Client: The target is the PRC barrel domain of ribosome maturation factor RimM from Bacteroides fragilis: PGELSWDFFVGFRVEDVRHGALGKVTDVDTSTVNTLFVVDRDGDELLIPAQEELIAGIDQKHKIITVDLPEGL

The starting design is an 89-residue minibinder: MASFTLTAKDGVTATGEVVESDEGYKGELTAVAANGDLLFVADLRKDDDGEYSLVANFRKSKDFAAAMDAIKEVDDAVVQRLAALVEAQ

The predicted pose of the binder on its target:
């Protein structure tokens, strides 16, 4: 139905419009109302908000999601 | 002049067409909901290996959940069909 399925992006690489490559989505944390991408950045865990307004682009073939994170994140 | 239209689930339509840009002609796929709301616009890109892909922009989307559903229906056949239109220019 109309429910968003953020787990579609597990396995995608995340790129930020300002910071470049951030790592690979390994999981989506839905334990709270604030859904988070769990991103593996060279062995470190990075948590990125999974929010509609932050998604700048999607390349499904290459499994890349581009985000536009606010400064300070 | 060259374009095509596809019908997807729930009345979604996707139109592939060649558009003029500052750098010449480029392929574009536009998906709209049954009610006419924009779901996504995707640009045809050719990577360094010469392979075509579609890069979807959701920032103007009126329904992000529907847009995500629609983009999942875009397969390589759609990509290659749009690429063929661009190359025929």
């Amino acid at each position: 139905p109309g429910e968003l399925s953020w787990d579609f992006f597990v396995g995608f690489r995340v790129e930020d419009v300002r910071h470049g490559a951030l790592g690979k989505v390994t999981d989506v944390d839905t334990s709270t109302v604030n859904t988070l991408f769990v991103v593996d950045r060279d062995g470190d865990e990075l948590l990125i908000p999974a929010q509609e307004e932050l998604i700048a682009g999607i390349d499904q073939k290459h499994k890349i999601i581009t985000v536009d994170l606010p400064e300070g994140l | 002049m060259a374009s095509f239209t596809l019908t997807a689930k729930d009345g979604v339509t996707a139109t592939g067409e060649v558009v003029e840009s500052d750098e010449g002609y480029k392929g574009e796929l536009t998906a709209v909901a049954a009610n006419g709301d924009l779901l996504f616009v995707a640009d045809l890109r050719k990577d360094d290996d010469g392979e075509y892909s579609l890069v979807a922009n959701f920032r103007k989307s009126k329904d992000f959940a529907a847009a995500m559903d629609a983009i999942k229906e875009v397969d390589d056949a759609v990509v290659q069909r749009l690429a063929a239109l661009v190359e025929a220019q």

Where do they meet?

Consultant: Binder strand 5 pairs with the target strand around Ile58. Binder helix 1 covers target Leu4, Trp6, Phe8 and Phe9, while polar binder residues meet the target loop carrying Lys61 and His62. All structures and outcomes here are computed, so treat them as plausible estimates rather than measurements.

Client: What does R59H do?

Consultant: Binder loop residue Arg59 rests on target Ala56 and forms a salt bridge with Asp68. The change is predicted to be neutral, so the parent sequence, the best design so far, stays. His59 has no steady contact, but binder Phe58 reaches target Ile55 and binder Met68 reaches target Ile58, perhaps compensating.

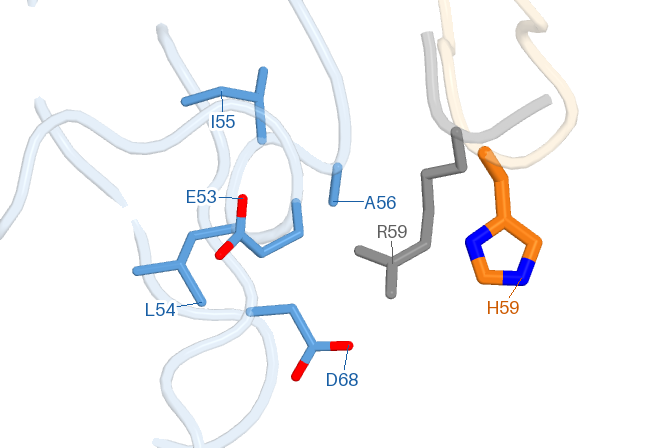
R59H near target Ala56 and Asp68, with the old side chain gray, the new one orange and target residues blue. Only one of the repeated predictions is pictured each time, with dashes for its possible hydrogen bonds; the text goes by what most predictions agree on, which may be fewer bonds.

Client: And L54F?

Consultant: Leu54, in binder strand 5, only grazes target Ile58, Asp59 and Gln60. The variant is about level by the score and is set aside. Phenylalanine grazes the same residues, so its bulk apparently adds little.

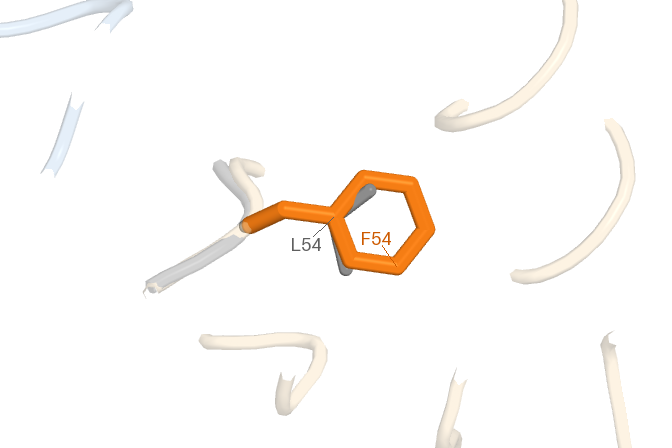
L54F, with no target residue near enough to draw.

Client: What about G36D with A56Q?

Consultant: Binder loop residue Gly36 has no steady target contact; binder Ala56, in strand 5, shares a backbone hydrogen bond with target Ile58. The pair is a predicted loss. The binder cannot be placed reliably, leaving the cause open.

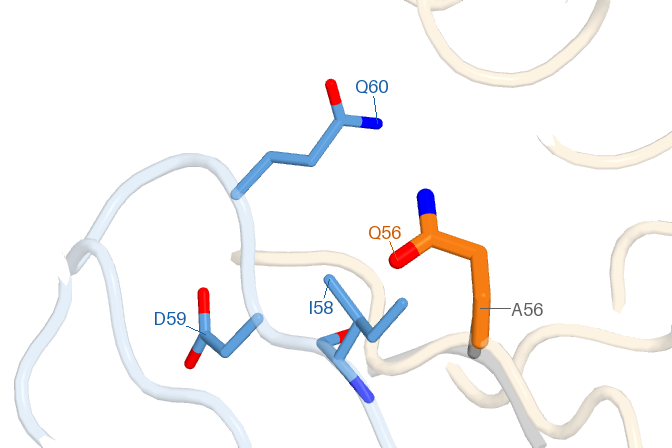
A56Q near target Ile58, Asp59 and Gln60.

Client: How do D47Q and S53N fare?

Consultant: Asp47, in binder strand 4, hydrogen-bonds to target His62, and Ser53, in strand 5, lies against target Lys61. This step is inferior by the score. Its pose is too uncertain to interpret, and neither change can be blamed alone.

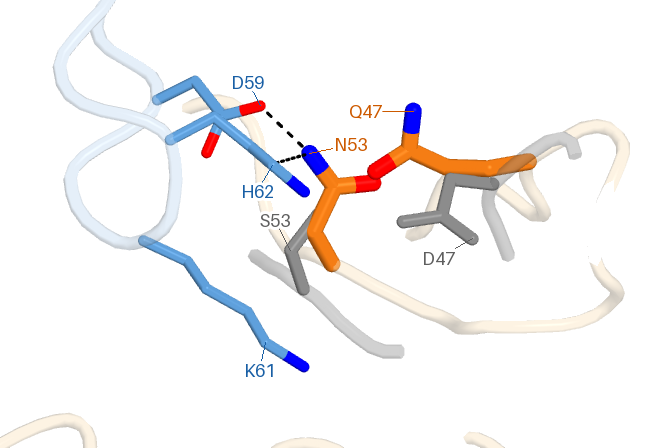
D47Q and S53N beside target Asp59, Lys61 and His62.

Client: And F58M with V74I?

Consultant: Both sit in binder loops, Phe58 against target Ile58 and Val74 just brushing target Gln60. The result is a large predicted gain and becomes the parent sequence. Met58 touches target Ile55, Ala56 and Ile58, with a backbone hydrogen bond to Ala56. Binder Met68 and Ile71 also reach target Ile58, and Ile71 meets target Gln60, while Ile74 stays marginal. Flexible methionine may fit this nonpolar patch better than a rigid ring, though neither change is tested alone.

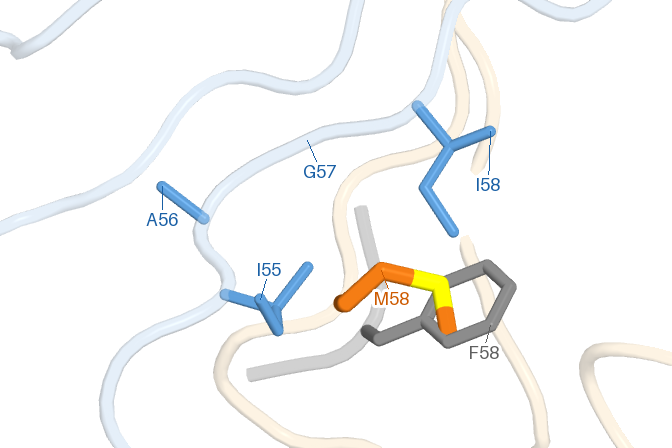
F58M against target Ile55, Ala56, Gly57 and Ile58.

Client: What happens with E51D and I71A?

Consultant: Glu51, in binder strand 5, forms a salt bridge with target Lys61. Ile71, in helix 1, touches target Ile58 and Gln60, with a backbone hydrogen bond to the latter. The pair is predicted to be deleterious. Asp51 hardly reaches the lysine and Ala71 keeps only the backbone bond, so either shortening could be responsible.

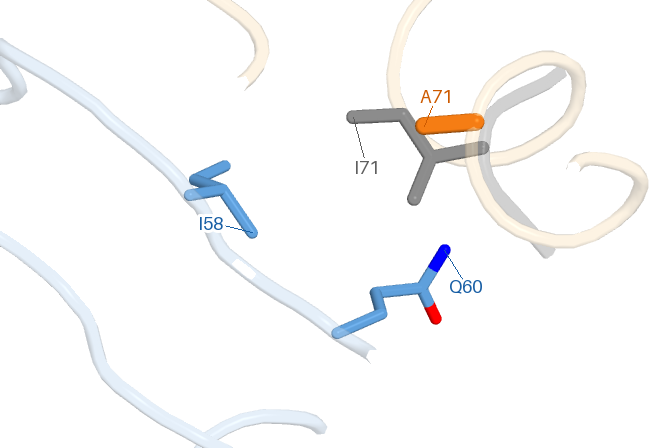
I71A near target Ile58 and Gln60.

Client: And D47E?

Consultant: Binder Asp47 both hydrogen-bonds to target His62 and rests against it. A predicted loss follows. Glu47 scarcely meets the histidine, and binder Ile71 loses its bond to target Gln60. Since the charge is unchanged, length probably matters.

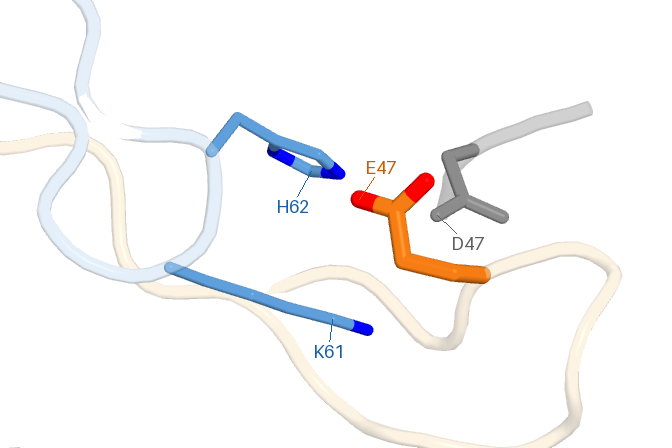
D47E beside target Lys61 and His62.

Client: What does M58E do?

Consultant: Binder Met58 covers target Ile55, Ala56 and Ile58. The change is predicted to be neutral and is not kept. Glu58 gives up those contacts and sits near the like-charged target Glu52. Possibly offsetting this, binder Val55 meets target Gly57, and binder Asn57 and Arg59 hydrogen-bond to the target backbone at Ala56 and Glu53, respectively.

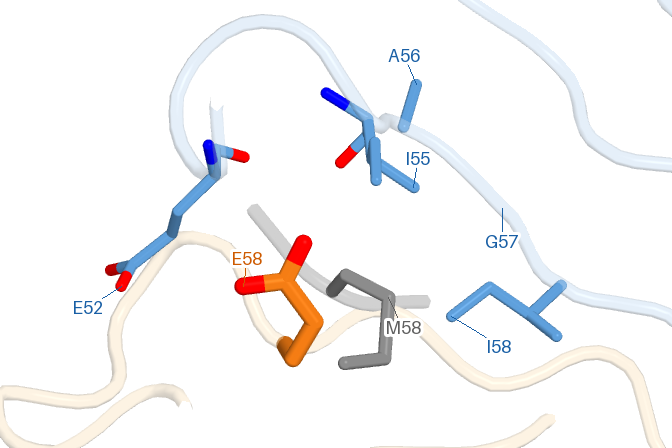
M58E near target Glu52, Ile55, Ala56 and Ile58.

Client: And M58R with K72Y?

Consultant: Binder Met58 occupies that same patch, while Lys72, in helix 1, lies on target Phe8. This step is far inferior by the score. No dependable pose emerges, so contacts cannot explain it.

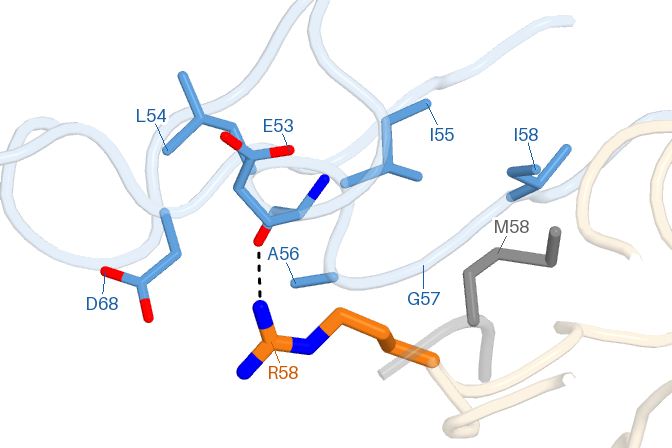
M58R near target Ile55, Ala56, Ile58 and Asp68.

Client: How about S53Y with M58I?

Consultant: Binder Ser53 touches target Lys61, and Met58 again starts on the nonpolar patch. There is no clear predicted gain or loss, so the parent sequence stays. Tyr53 spreads across target Asp59, Lys61 and His62, while the new isoleucine keeps target Ile55 and Ile58 but loses Ala56. Binder Asp47 gains a salt bridge to target Lys61 as binder Tyr52 loses its bond there. Such trades may cancel.

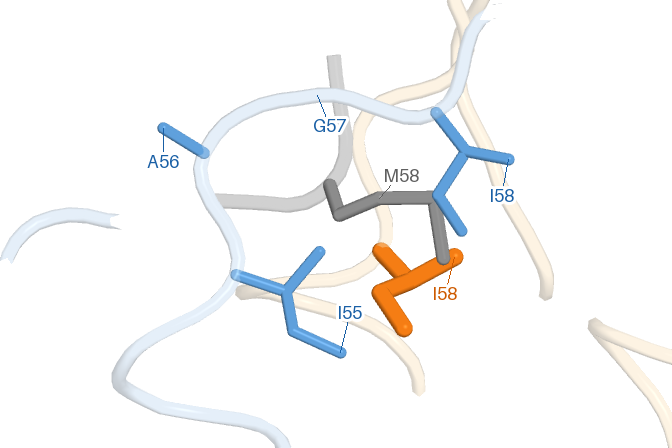
M58I against target Ile55, Ala56 and Ile58.

Client: What of D47V?

Consultant: Binder Asp47 supplies the hydrogen bond to target His62. Valine is predicted to be deleterious. It touches the histidine without that bond, and the binder also loses Glu51's salt bridge and Ile71's backbone bond. Taken with D47E, this suggests a need for a short polar side chain.

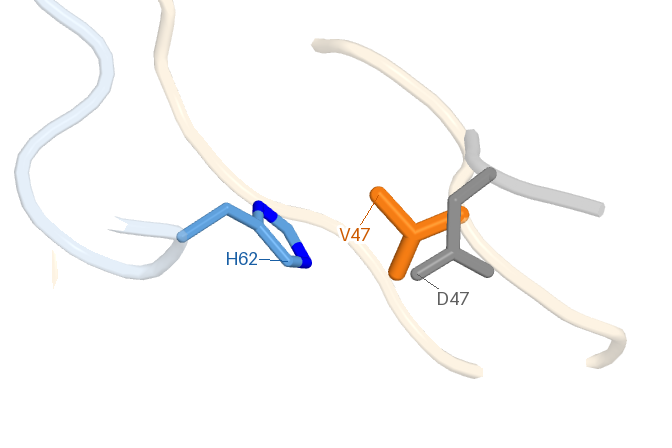
D47V beside target His62.

Client: And Y52D with S53L?

Consultant: Both strand 5 residues meet target Lys61, Tyr52 through a backbone hydrogen bond. The predicted loss is large. Asp52 only skims the lysine, Leu53 shifts to target His62, and binder Ile71 loses its contact with target Ile58 and its bond to Gln60. Removing tyrosine might unsettle the strand, but the changes are not separated.

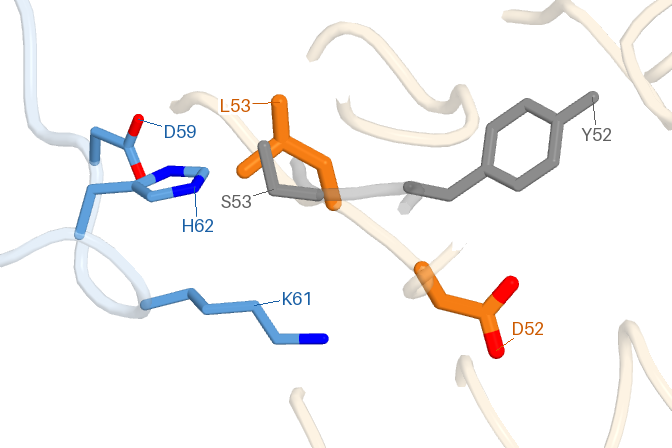
Y52D and S53L near target Asp59, Lys61 and His62.

Client: What do A8L and L54I do?

Consultant: Ala8, in binder strand 1, has no steady target contact, and Leu54 only grazes the target. The pair is superior by the score and becomes the parent sequence. Contacts do not explain why: Leu8 makes no steady ones, Ile54 remains marginal, and binder Ile71 loses target Ile58.

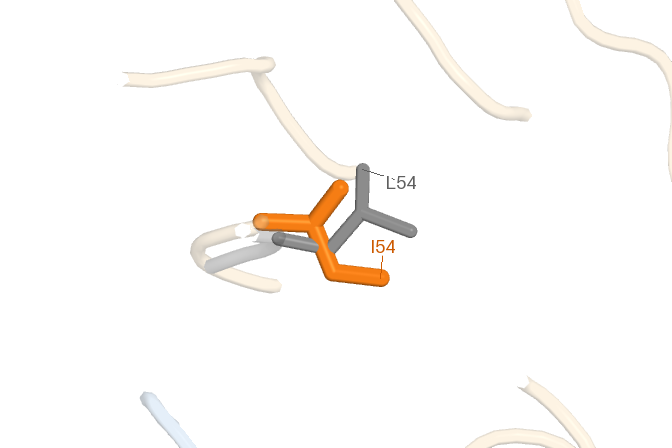
L54I, with no target residue close enough to show.

Client: And D63V with F64H?

Consultant: Binder loop residue Asp63 has no steady target partner, whereas Phe64, in helix 1, nestles among target Leu4, Trp6, Glu52 and Ile55. This step is predicted to be strongly deleterious. Val63 gains no partner, His64 keeps only Trp6 and Glu52, and binder Met58 and Met68 each lose some contacts. The more polar ring probably suits this largely hydrophobic site poorly, though Val63 may contribute.

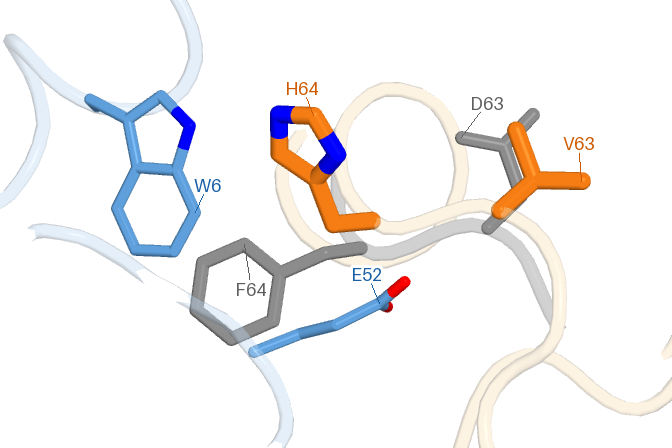
F64H and D63V with target Trp6 and Glu52, the old binder laid onto the new pose.

Client: What about N57E with R59I?

Consultant: Asn57, in binder strand 5, brushes target Ala56; binder Arg59 touches that alanine and pairs with target Asp68. The variant is inferior by the score. Glu57 stays peripheral, Ile59 has no steady contact, and binder Met58 no longer rests on target Ala56. R59H also removes the salt bridge without predicted cost, so that alone is a doubtful explanation.

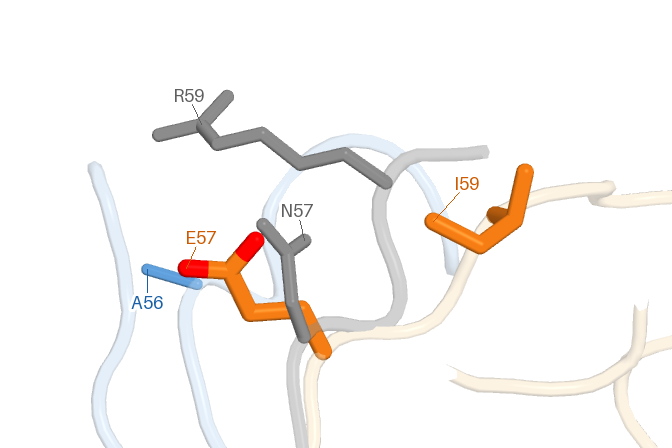
N57E and R59I near target Ala56, the old binder laid onto the new pose.

Client: And F64I?

Consultant: Binder Phe64 spans target Leu4, Trp6, Glu52 and Ile55. Replacing it brings a large predicted loss. Ile64 retains only Glu52, suggesting that hydrophobicity is insufficient without the ring's size and flat shape.

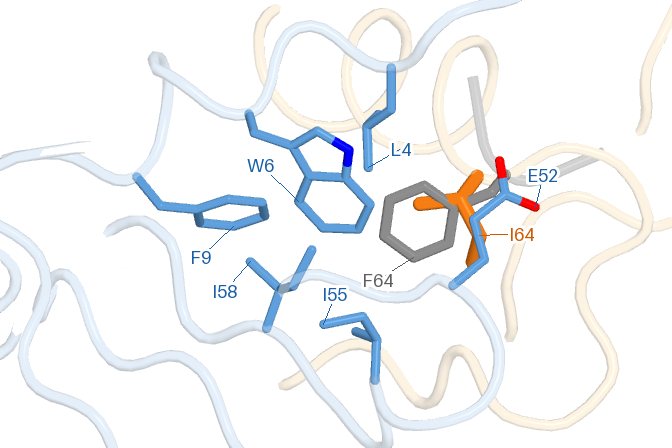
F64I among target Leu4, Trp6, Phe9, Glu52 and Ile55.

Client: How do N57F and F64H fare?

Consultant: Binder Asn57 lightly touches target Ala56, and Phe64 fills the site by target Trp6. The pair is far inferior by the score, with no trustworthy pose. That fits the other replacements of Phe64, although Phe57's share is unknown.

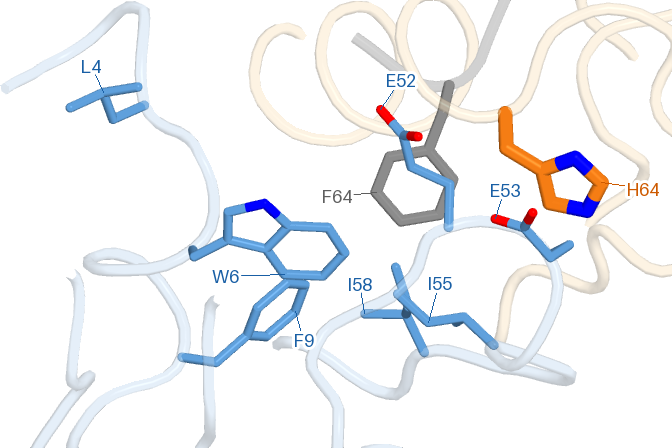
F64H among target Leu4, Trp6, Phe9, Glu52 and Ile55.

Client: And N57D?

Consultant: Binder Asn57 has just that glancing contact with target Ala56. The change is predicted to be beneficial and is kept. Asp57 settles against the alanine as binder Met58 lets go of it. Binder Ser53 gains hydrogen bonds to target Asp59 and His62, and binder Val55 meets target Gly57, so the whole strand may sit better.

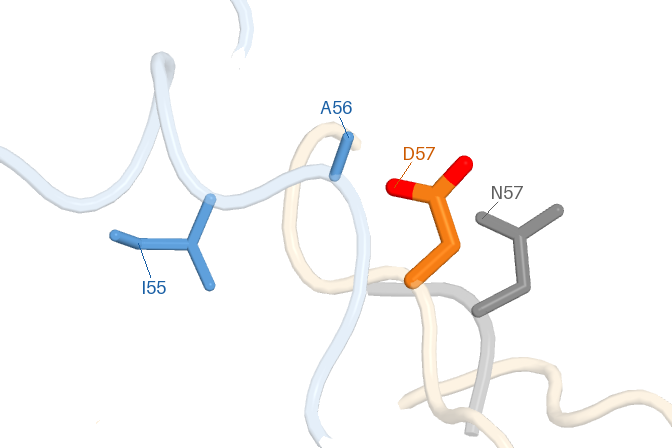
N57D beside target Ile55 and Ala56.

Client: Which design is best overall?

Consultant: The one carrying A8L, L54I, N57D, F58M and V74I, which is far superior to the start by the score and has a confidently predicted interface: MASFTLTLKDGVTATGEVVESDEGYKGELTAVAANGDLLFVADLRKDDDGEYSIVADMRKSKDFAAAMDAIKEIDDAVVQRLAALVEAQ

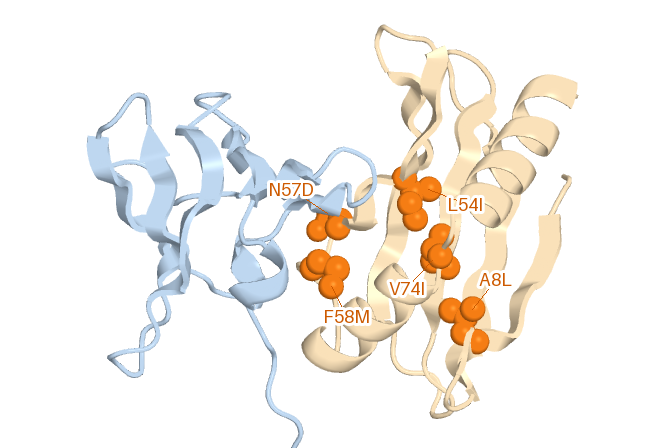
The final complex, with the target pale blue, the binder pale orange and side chains that differ from the start as orange spheres.

Client: What does this target want from a binder?

Consultant: The predictions favor a strand paired with the target backbone, binder Ala56 to target Ile58, with hydrophobic cover alongside. Binder position 64 prefers phenylalanine against target Leu4, Trp6 and Ile55, supported by Met68 over target Phe8, Phe9 and Ile58. Methionine suits position 58, though isoleucine and glutamate appear tolerated.

At the polar end, they favor binder Asp47 and Ser53 bonding to target His62, with Glu51 and Tyr52 engaging target Lys61. Aspartate is preferred at binder position 57, while Arg59's salt bridge seems dispensable. They argue against replacing Phe64 with histidine or isoleucine, and against making Asp47 longer or nonpolar. Less certainly, because those changes come in pairs, they also discourage arginine at 58, aspartate at 52 and trimming Ile71.